# Fitting a nanobody around a loop methionine

A methionine sits in a loop of the GxxExxY protein from Bacteroidota, just past the end of a helix. Its flexible, greasy side chain is part of the site addressed here by a 124-residue nanobody. Every structure and binding effect below comes from computation, not measurement.

Target sequence: MNNTDRNRIIAQIESMMNQIWEKLGEGLPLATYRECLIFELRSAMLSFRENVVIPVTYKYFKPENQLKVDLLIENEIPVEIEMESSEAHRKMMAVLRHSGKPIGLLITLQVKPVRFILNKITYPQKIR

Starting nanobody: QVQLQESGGGLVQAGGSLRLSCTVSGRTSSNYALGWFRQAAGKGREFVAAMRWSDGSTYHTDSVKGRFTISKDSAKNTMYLQMNSLKPEDTAVYYCAHRDFVSSGGKDPSTLNWGQGTQVTVSS

Predicted starting complex, target first:
Amino acid sequence: MNNTDRNRIIAQIESMMNQIWEKLGEGLPLATYRECLIFELRSAMLSFRENVVIPVTYKYFKPENQLKVDLLIENEIPVEIEMESSEAHRKMMAVLRHSGKPIGLLITLQVKPVRFILNKITYPQKIR
Amino acid sequence: QVQLQESGGGLVQAGGSLRLSCTVSGRTSSNYALGWFRQAAGKGREFVAAMRWSDGSTYHTDSVKGRFTISKDSAKNTMYLQMNSLKPEDTAVYYCAHRDFVSSGGKDPSTLNWGQGTQVTVSS
Repeated sequence: MNNTDRNRIIAQIESMMNQIWEKLGEGLPLATYRECLIFELRSAMLSFRENVVIPVTYKYFKPENQLKVDLLIENEIPVEIEMESSEAHRKMMAVLRHSGKPIGLLITLQVKPVRFILNKITYPQKIR
Repeated sequence: QVQLQESGGGLVQAGGSLRLSCTVSGRTSSNYALGWFRQAAGKGREFVAAMRWSDGSTYHTDSVKGRFTISKDSAKNTMYLQMNSLKPEDTAVYYCAHRDFVSSGGKDPSTLNWGQGTQVTVSS
């Protein structure tokens, strides 16, 4: 999958989240918005896995505490729904770095004002 | 353009089995998915199961997990839905659908191509 295809899928997911927000409004648990996104992904025939472990290895050792991401779309695009924070942004960068995926979508709930922010996050790929 | 031909629907008693087929012909990219949707009378189309053609990866909606199995025969360009332990609530028109993930071609990836549908009726 190339980056043009990734960006097209991300744009579709962004449209899904905008529709979900427009219909449901604020005040629901993050899990509720996540379940609605999963419904939309199935309806669009986008495959996904939930609660995906992103392997982290230090030398030959694999720690017990690993990175996880909410969704991995088409085995290519990490997607996370979280409260807005600098930690959420750093986590998505780490997910991209350790998974080798070039682009992810971080969907954050901001509290002042209350809204979803749709953050397309890119991680520089090594050039050889 | 891609063309989808469904078959295998019919009338079956509860607890029975059916196998649906969807044969793909025409031009497709190397990056596409095939899936099954169903539509009961008076309801919208709902997702049942899908497969990414290139690697055979699959997933199902929760209500059919363990009862329905999606598979393929690459030589025949045919996807199957094996439906076991059928229930009256599985009664619907079943549609094959195609989603193309074509790269720089400019096609809107949100567009599904549909087959004609095949009726499945599960009687008690």

Numbering runs sequentially along each chain, with no antibody scheme. The methionine is target M45, initially contacted by the binder's framework residue F37 and by A97, R99 and L112 of CDR3, the third binding loop. CDR2 reaches target L46, S47 and E74, while CDR3 also meets the helix carrying target R8 and Q12. Each variant is made from the best design so far, the baseline.

## Around the methionine

L34K/G35V changes two CDR1 residues that only graze target M45. Once these mutations are introduced, the predicted interaction weakens. No reliable bound structure emerges, but added charge or bulk may fit poorly here.

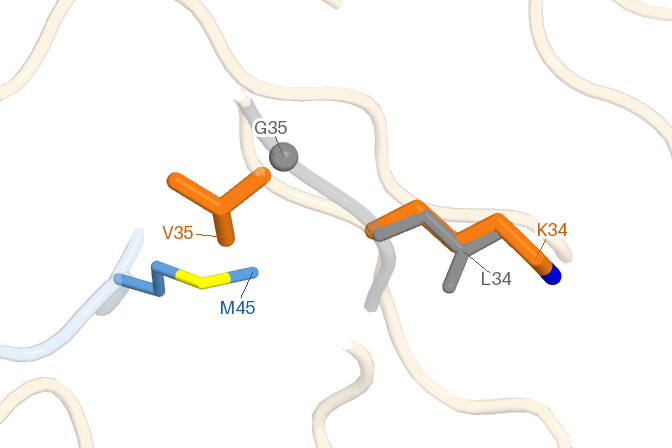
L34K/G35V overlaid on the baseline pose near target M45, with old side chains gray, new ones orange and target residues blue. In every panel, a dashed line is a polar contact in that particular model; the text follows the consensus of the predictions, so the two can differ.

G35V/A97M enlarges G35, which skims target M45, and A97, which rests against it. Compared with the baseline, the pair is predicted to reduce affinity. The binder cannot be placed with confidence. Crowding around the methionine is plausible, although G35V is never tested alone.

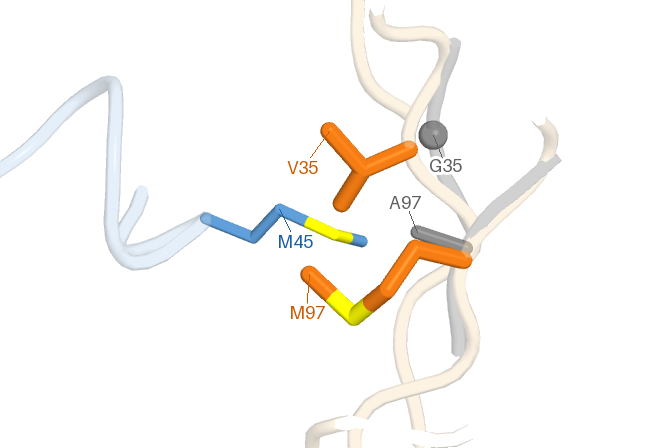
G35V/A97M overlaid on the baseline pose beside target M45.

Next comes S54T/L112F, where S54 has no stable contact and L112 leans on target M45. This variant is predicted to bind more strongly and becomes the baseline. F112 covers target A44 as well as M45, T54 finds no steady partner, and binder R99 loses its packing against M45. The broader aromatic surface probably helps, though the mutations are not separated.

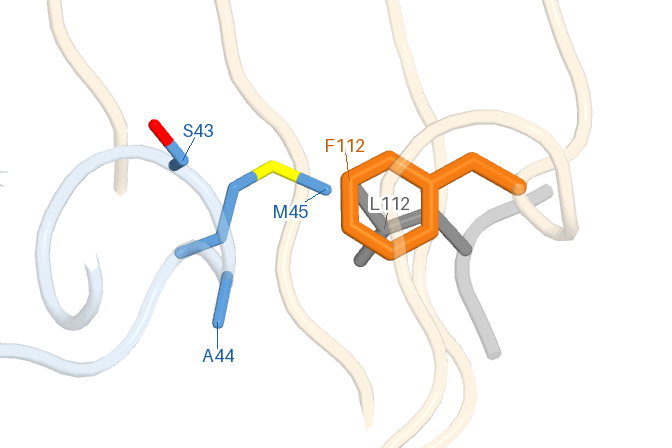
L112F beside target S43, A44 and M45.

## The loop backbone

Y59V/R99I replaces two hydrogen bonders. Y59 bonds to the backbone of target M45 and L46 and lies against both residues and S47, while R99 bonds to target Q12 and the A44 backbone. The resulting binder is a far weaker predicted hit than the baseline, with no dependable pose. Neither new side chain can form hydrogen bonds, which likely matters.

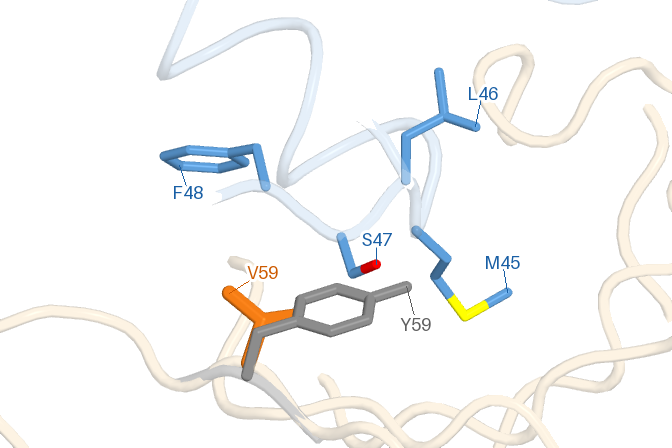
Y59V overlaid on the baseline pose along target M45, L46, S47 and F48.

A97M/R99L alters the alanine against target M45 and the same arginine, leaving Y59 intact. The calculations indicate that this strongly disfavors complex formation. No convincing pose results. Leucine cannot reproduce arginine's polar bonds, and a methionine at 97 may add crowding.

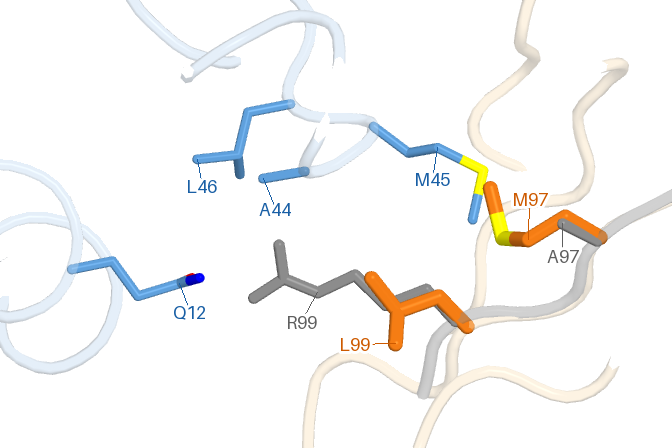
A97M/R99L overlaid on the baseline pose near target Q12, A44, M45 and L46.

## CDR2 and the glutamate

R52S/D100R replaces R52, which forms a salt bridge with target E74, and D100, which has no lasting contact. Under these mutations, predicted affinity moves upward, and both are kept. S52 hydrogen bonds to E74, binder A33 and F47 gain contact with target M45, and binder W53 meets target M1. A shorter residue at 52 may let the surfaces settle closer. R100 has no steady partner, but could contribute indirectly.

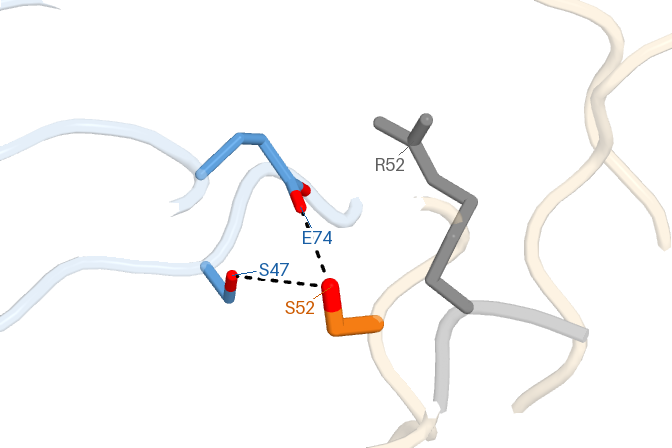
R52S beside target S47 and E74.

In D55S/Y59E, the old aspartate brushes target N75 and the tyrosine holds the target loop from M45 to S47. With both replaced, the modelled interaction weakens sharply. S55 makes no stable contact, while E59 lies against target R42 and F48 and forms a salt bridge with R42. The pose shifts, bringing binder K65 near that like-charged arginine and costing A33 and F47 their methionine contacts and S52 its bond to target E74. The new salt bridge seems poor compensation.

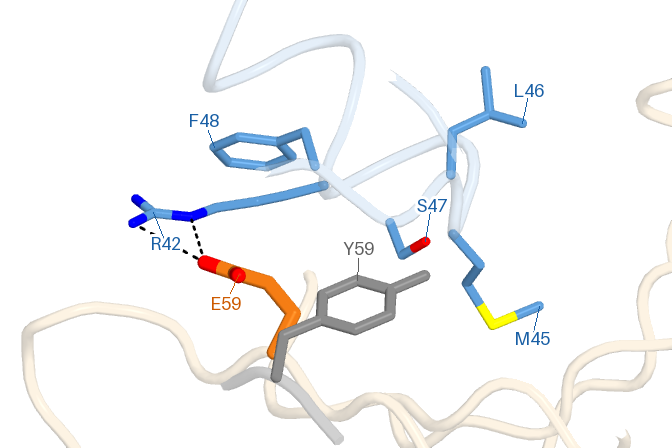
Y59E with target R42, M45, L46, S47 and F48.

S52D/T54A removes two hydroxyls that now both hydrogen bond to target E74. Relative to the baseline, it is predicted to reduce affinity greatly. The pose is uncertain, but aspartate would likely repel the glutamate, and alanine's side chain cannot bond to it.

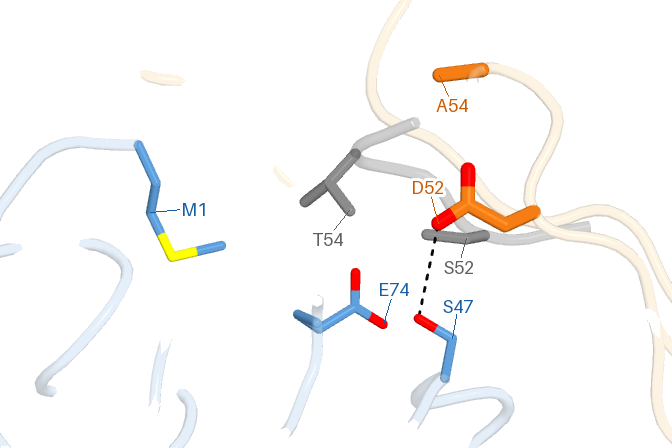
S52D/T54A near target M1, S47 and E74.

## The N-terminal helix

P109I/S110I changes two CDR3 residues that lack steady contacts in the current baseline. The variant is computed to bind more strongly and is carried forward. I110 rests against target Q12, which I109 only grazes. Binder F101 and D108 gain packing against target R8. Binder R99 gains a bond to the target M45 backbone while losing its Q12 bond and A44 packing, and binder A97 leaves M45. The isoleucines may help reseat CDR3 along the helix.

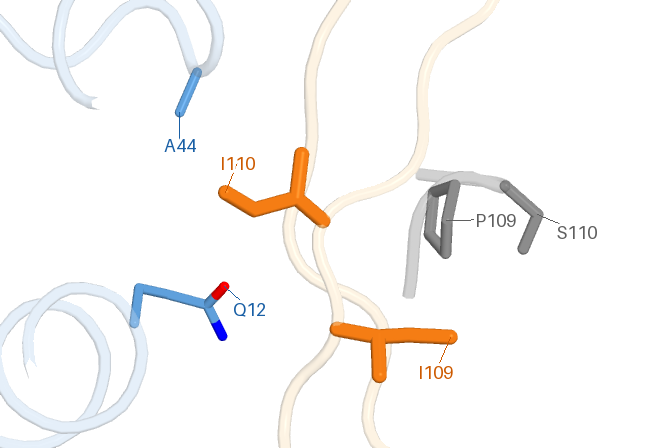
P109I/S110I near target Q12 and A44, with the previous binder overlaid on the new pose.

N31R/I110V lengthens N31, which lightly touches target D5 and R8, and trims the isoleucine on target Q12. This binder is a weaker predicted hit than the baseline. R31 forms a salt bridge with D5, but V110 loses steady contact. Hydrogen bonds from binder R99 to target M45 and binder D108 to target Q12 also go, although A97 regains the methionine. The CDR3 losses may outweigh the new charge pair.

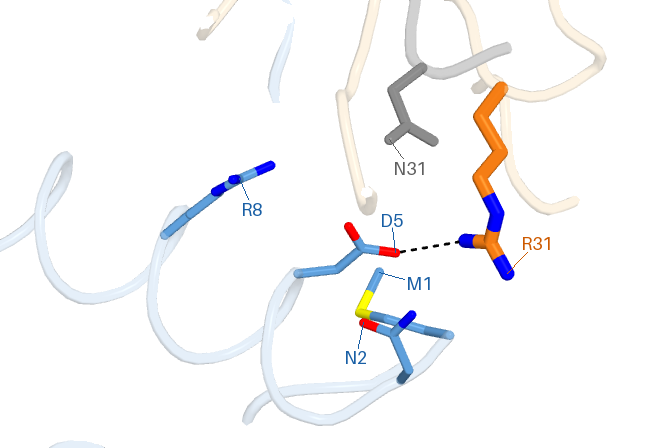
N31R among target M1, N2, D5 and R8.

Y32I/W53S removes two aromatics: Y32 has no stable contact, whereas W53 lies across target M1, D5 and I9. The calculations indicate that this favors complex formation, making it the new baseline. I32 has no steady partner, and S53 merely skims target E74. The contacts do not explain the gain.

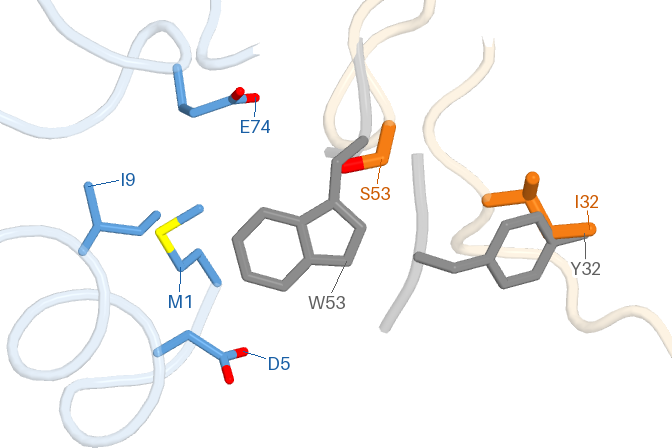
Y32I/W53S with target M1, D5, I9 and E74.

## Between the loop and the glutamate

T54R/R99Y replaces T54, which touches target M1 and bonds to E74, and R99. That arginine now bonds to the backbone of target A44 and M45, rests on M45 and forms a salt bridge with E74. Under these mutations, predicted affinity drops steeply, and no trustworthy pose is found. Tyrosine probably cannot link loop and glutamate as arginine does, though R54 may share the blame.

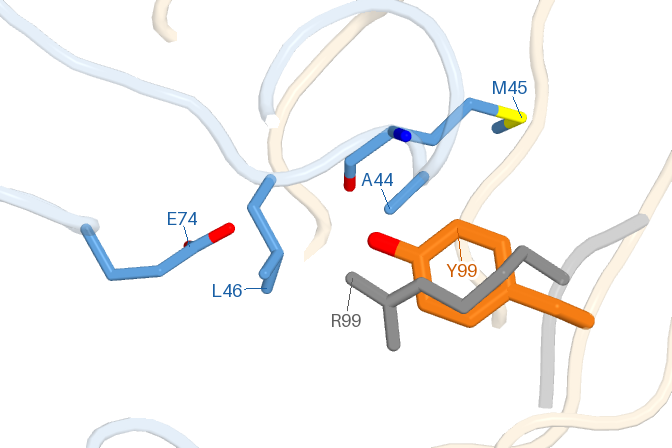
R99Y overlaid on the baseline pose near target A44, M45, L46 and E74.

S52D/S53A changes S52, hydrogen bonded to target S47 and E74, and S53, in glancing contact with E74. Once the pair is introduced, the computed interaction weakens. D52 keeps the S47 bond but puts negative charge beside E74, binder T54 loses its bond to that glutamate, and A53 has no steady contact. Repulsion would fit both variants carrying S52D.

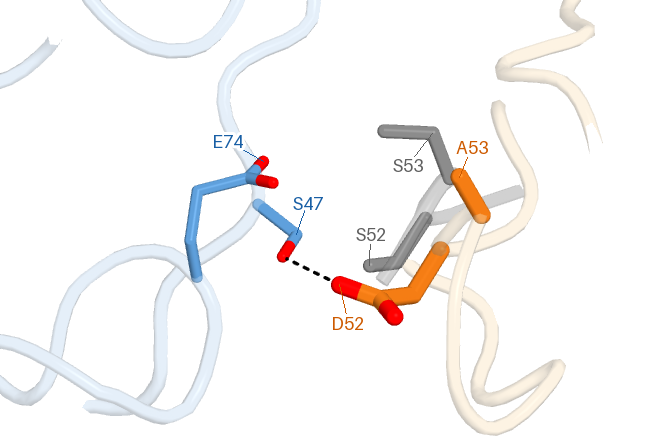
S52D/S53A beside target S47 and E74.

R99T/I109F swaps the arginine spanning target A44, M45 and E74, plus the isoleucine grazing target Q12. Compared with the baseline, it is expected to reduce affinity greatly. No reliable pose emerges. Threonine is probably too short, and it lacks the charge. Every replacement of R99 fares much worse, though always alongside another mutation.

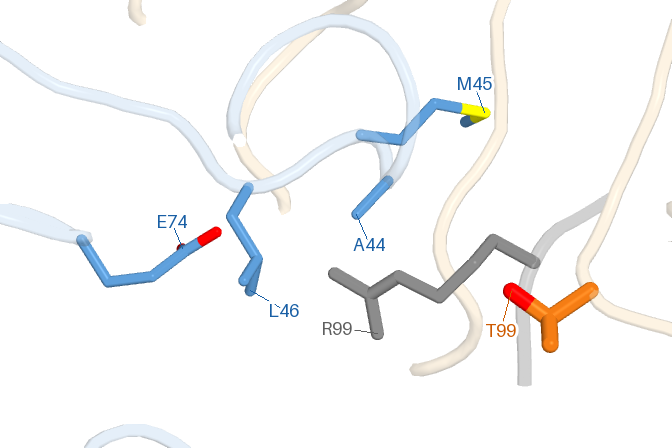
R99T overlaid on the baseline pose near target A44, M45, L46 and E74.

S52R/F112I restores arginine where serine bonds to target S47 and E74, and removes the ring over target A44 and M45. This variant is predicted to bind far more weakly. R52 bonds to S47 and regains the E74 salt bridge, but binder T54 loses its bond there. I112 contacts only M45, while binder I110 picks up A44. On the methionine, binder A33 and A97 replace F47 and A50. Either the longer residue at 52 or the missing ring could be unsettling the fit.

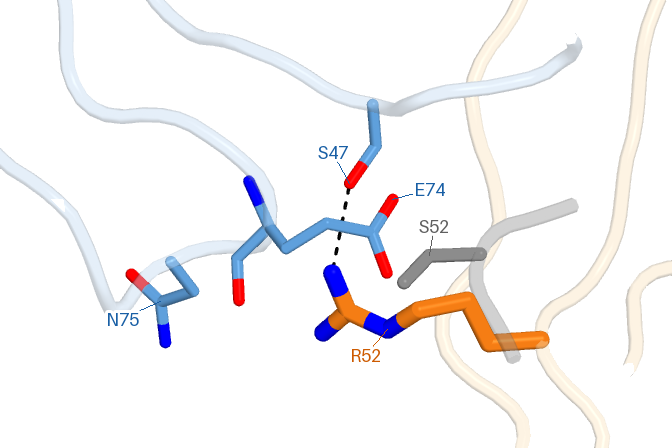
S52R with target S47, E74 and N75.

## The rim of the site

S53K/F101L replaces the serine skimming target E74 and the phenylalanine against target R8 and Q12. The result is a much weaker predicted hit than the baseline. K53 finds no stable partner, L101 retains only R8, and binder S52 loses its bond to E74. Leucine may cover too little of the helix.

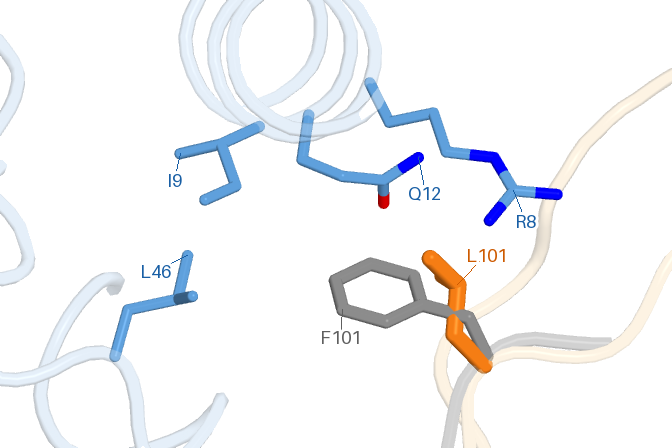
F101L beside target R8, I9, Q12 and L46.

D55T/I110V changes D55, in faint contact with target N75, and I110, against target Q12. The calculations indicate that this strongly disfavors the complex. Yet T55 sits against N75 and V110 still meets Q12, so the contacts leave the large loss unexplained.

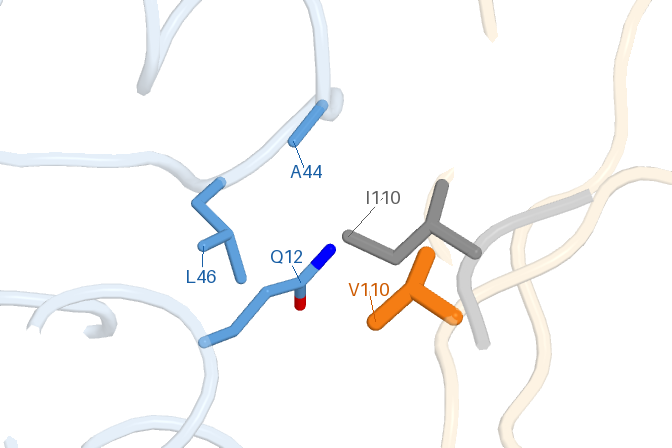
I110V near target Q12, A44 and L46.

S53W/F112L returns two starting residues, replacing the serine near target E74 and the ring on target A44 and M45. Under this pair, predicted affinity falls a long way. W53 touches target M1 and D5 and bonds to E74, and binder T54 and I110 gain contacts too. However, L112 only brushes target S43 and M45, and binder F47 leaves the methionine. Looser packing there plausibly outweighs the additions.

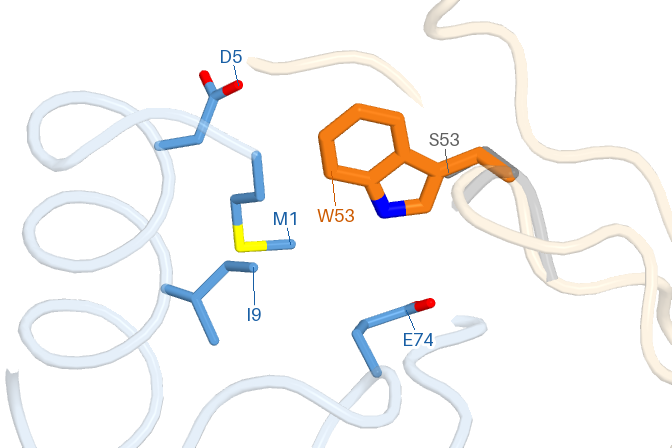
S53W with target M1, D5, I9 and E74.

## The whole interface

The best design carries Y32I/R52S/W53S/S54T/D100R/P109I/S110I/L112F. It is predicted to bind far better than the start, with a confidently modelled interface.

Final nanobody: QVQLQESGGGLVQAGGSLRLSCTVSGRTSSNIALGWFRQAAGKGREFVAAMSSTDGSTYHTDSVKGRFTISKDSAKNTMYLQMNSLKPEDTAVYYCAHRRFVSSGGKDIITFNWGQGTQVTVSS

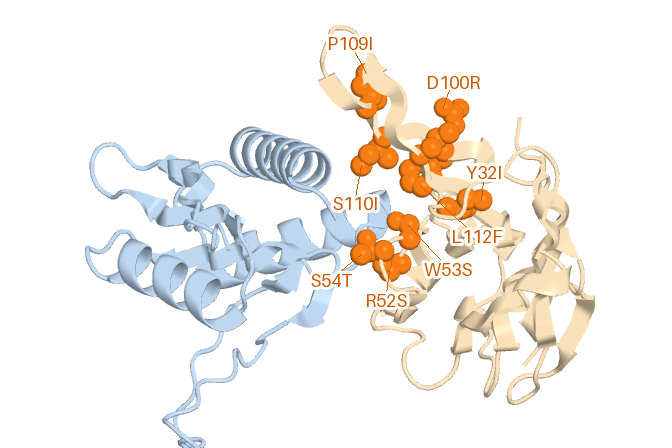
The final complex, with the target pale blue, the binder pale orange and side chains that differ from the start as orange spheres.

The predictions favor a binder that surrounds target M45 with aromatic and small nonpolar residues, here F37, F47, A50 and F112, while Y59 and R99 hydrogen bond to the loop's backbone. Target E74 appears best served by binder R99 and small hydroxyl side chains at 52 and 54. Along the helix, binder F101, D108 and I110 supply a ring, an acid and a branched hydrophobe for target R8 and Q12. Framework H60 and D62 hold target R42.

Because the mutations come in pairs, rules for single positions remain inferences. Still, the predictions argue against replacing binder Y59 or R99, shrinking F101, I110 or F112, adding bulk at 35 or 97, or placing an acid at 52. They also disfavor gaining a salt bridge at the expense of the fit around the methionine loop.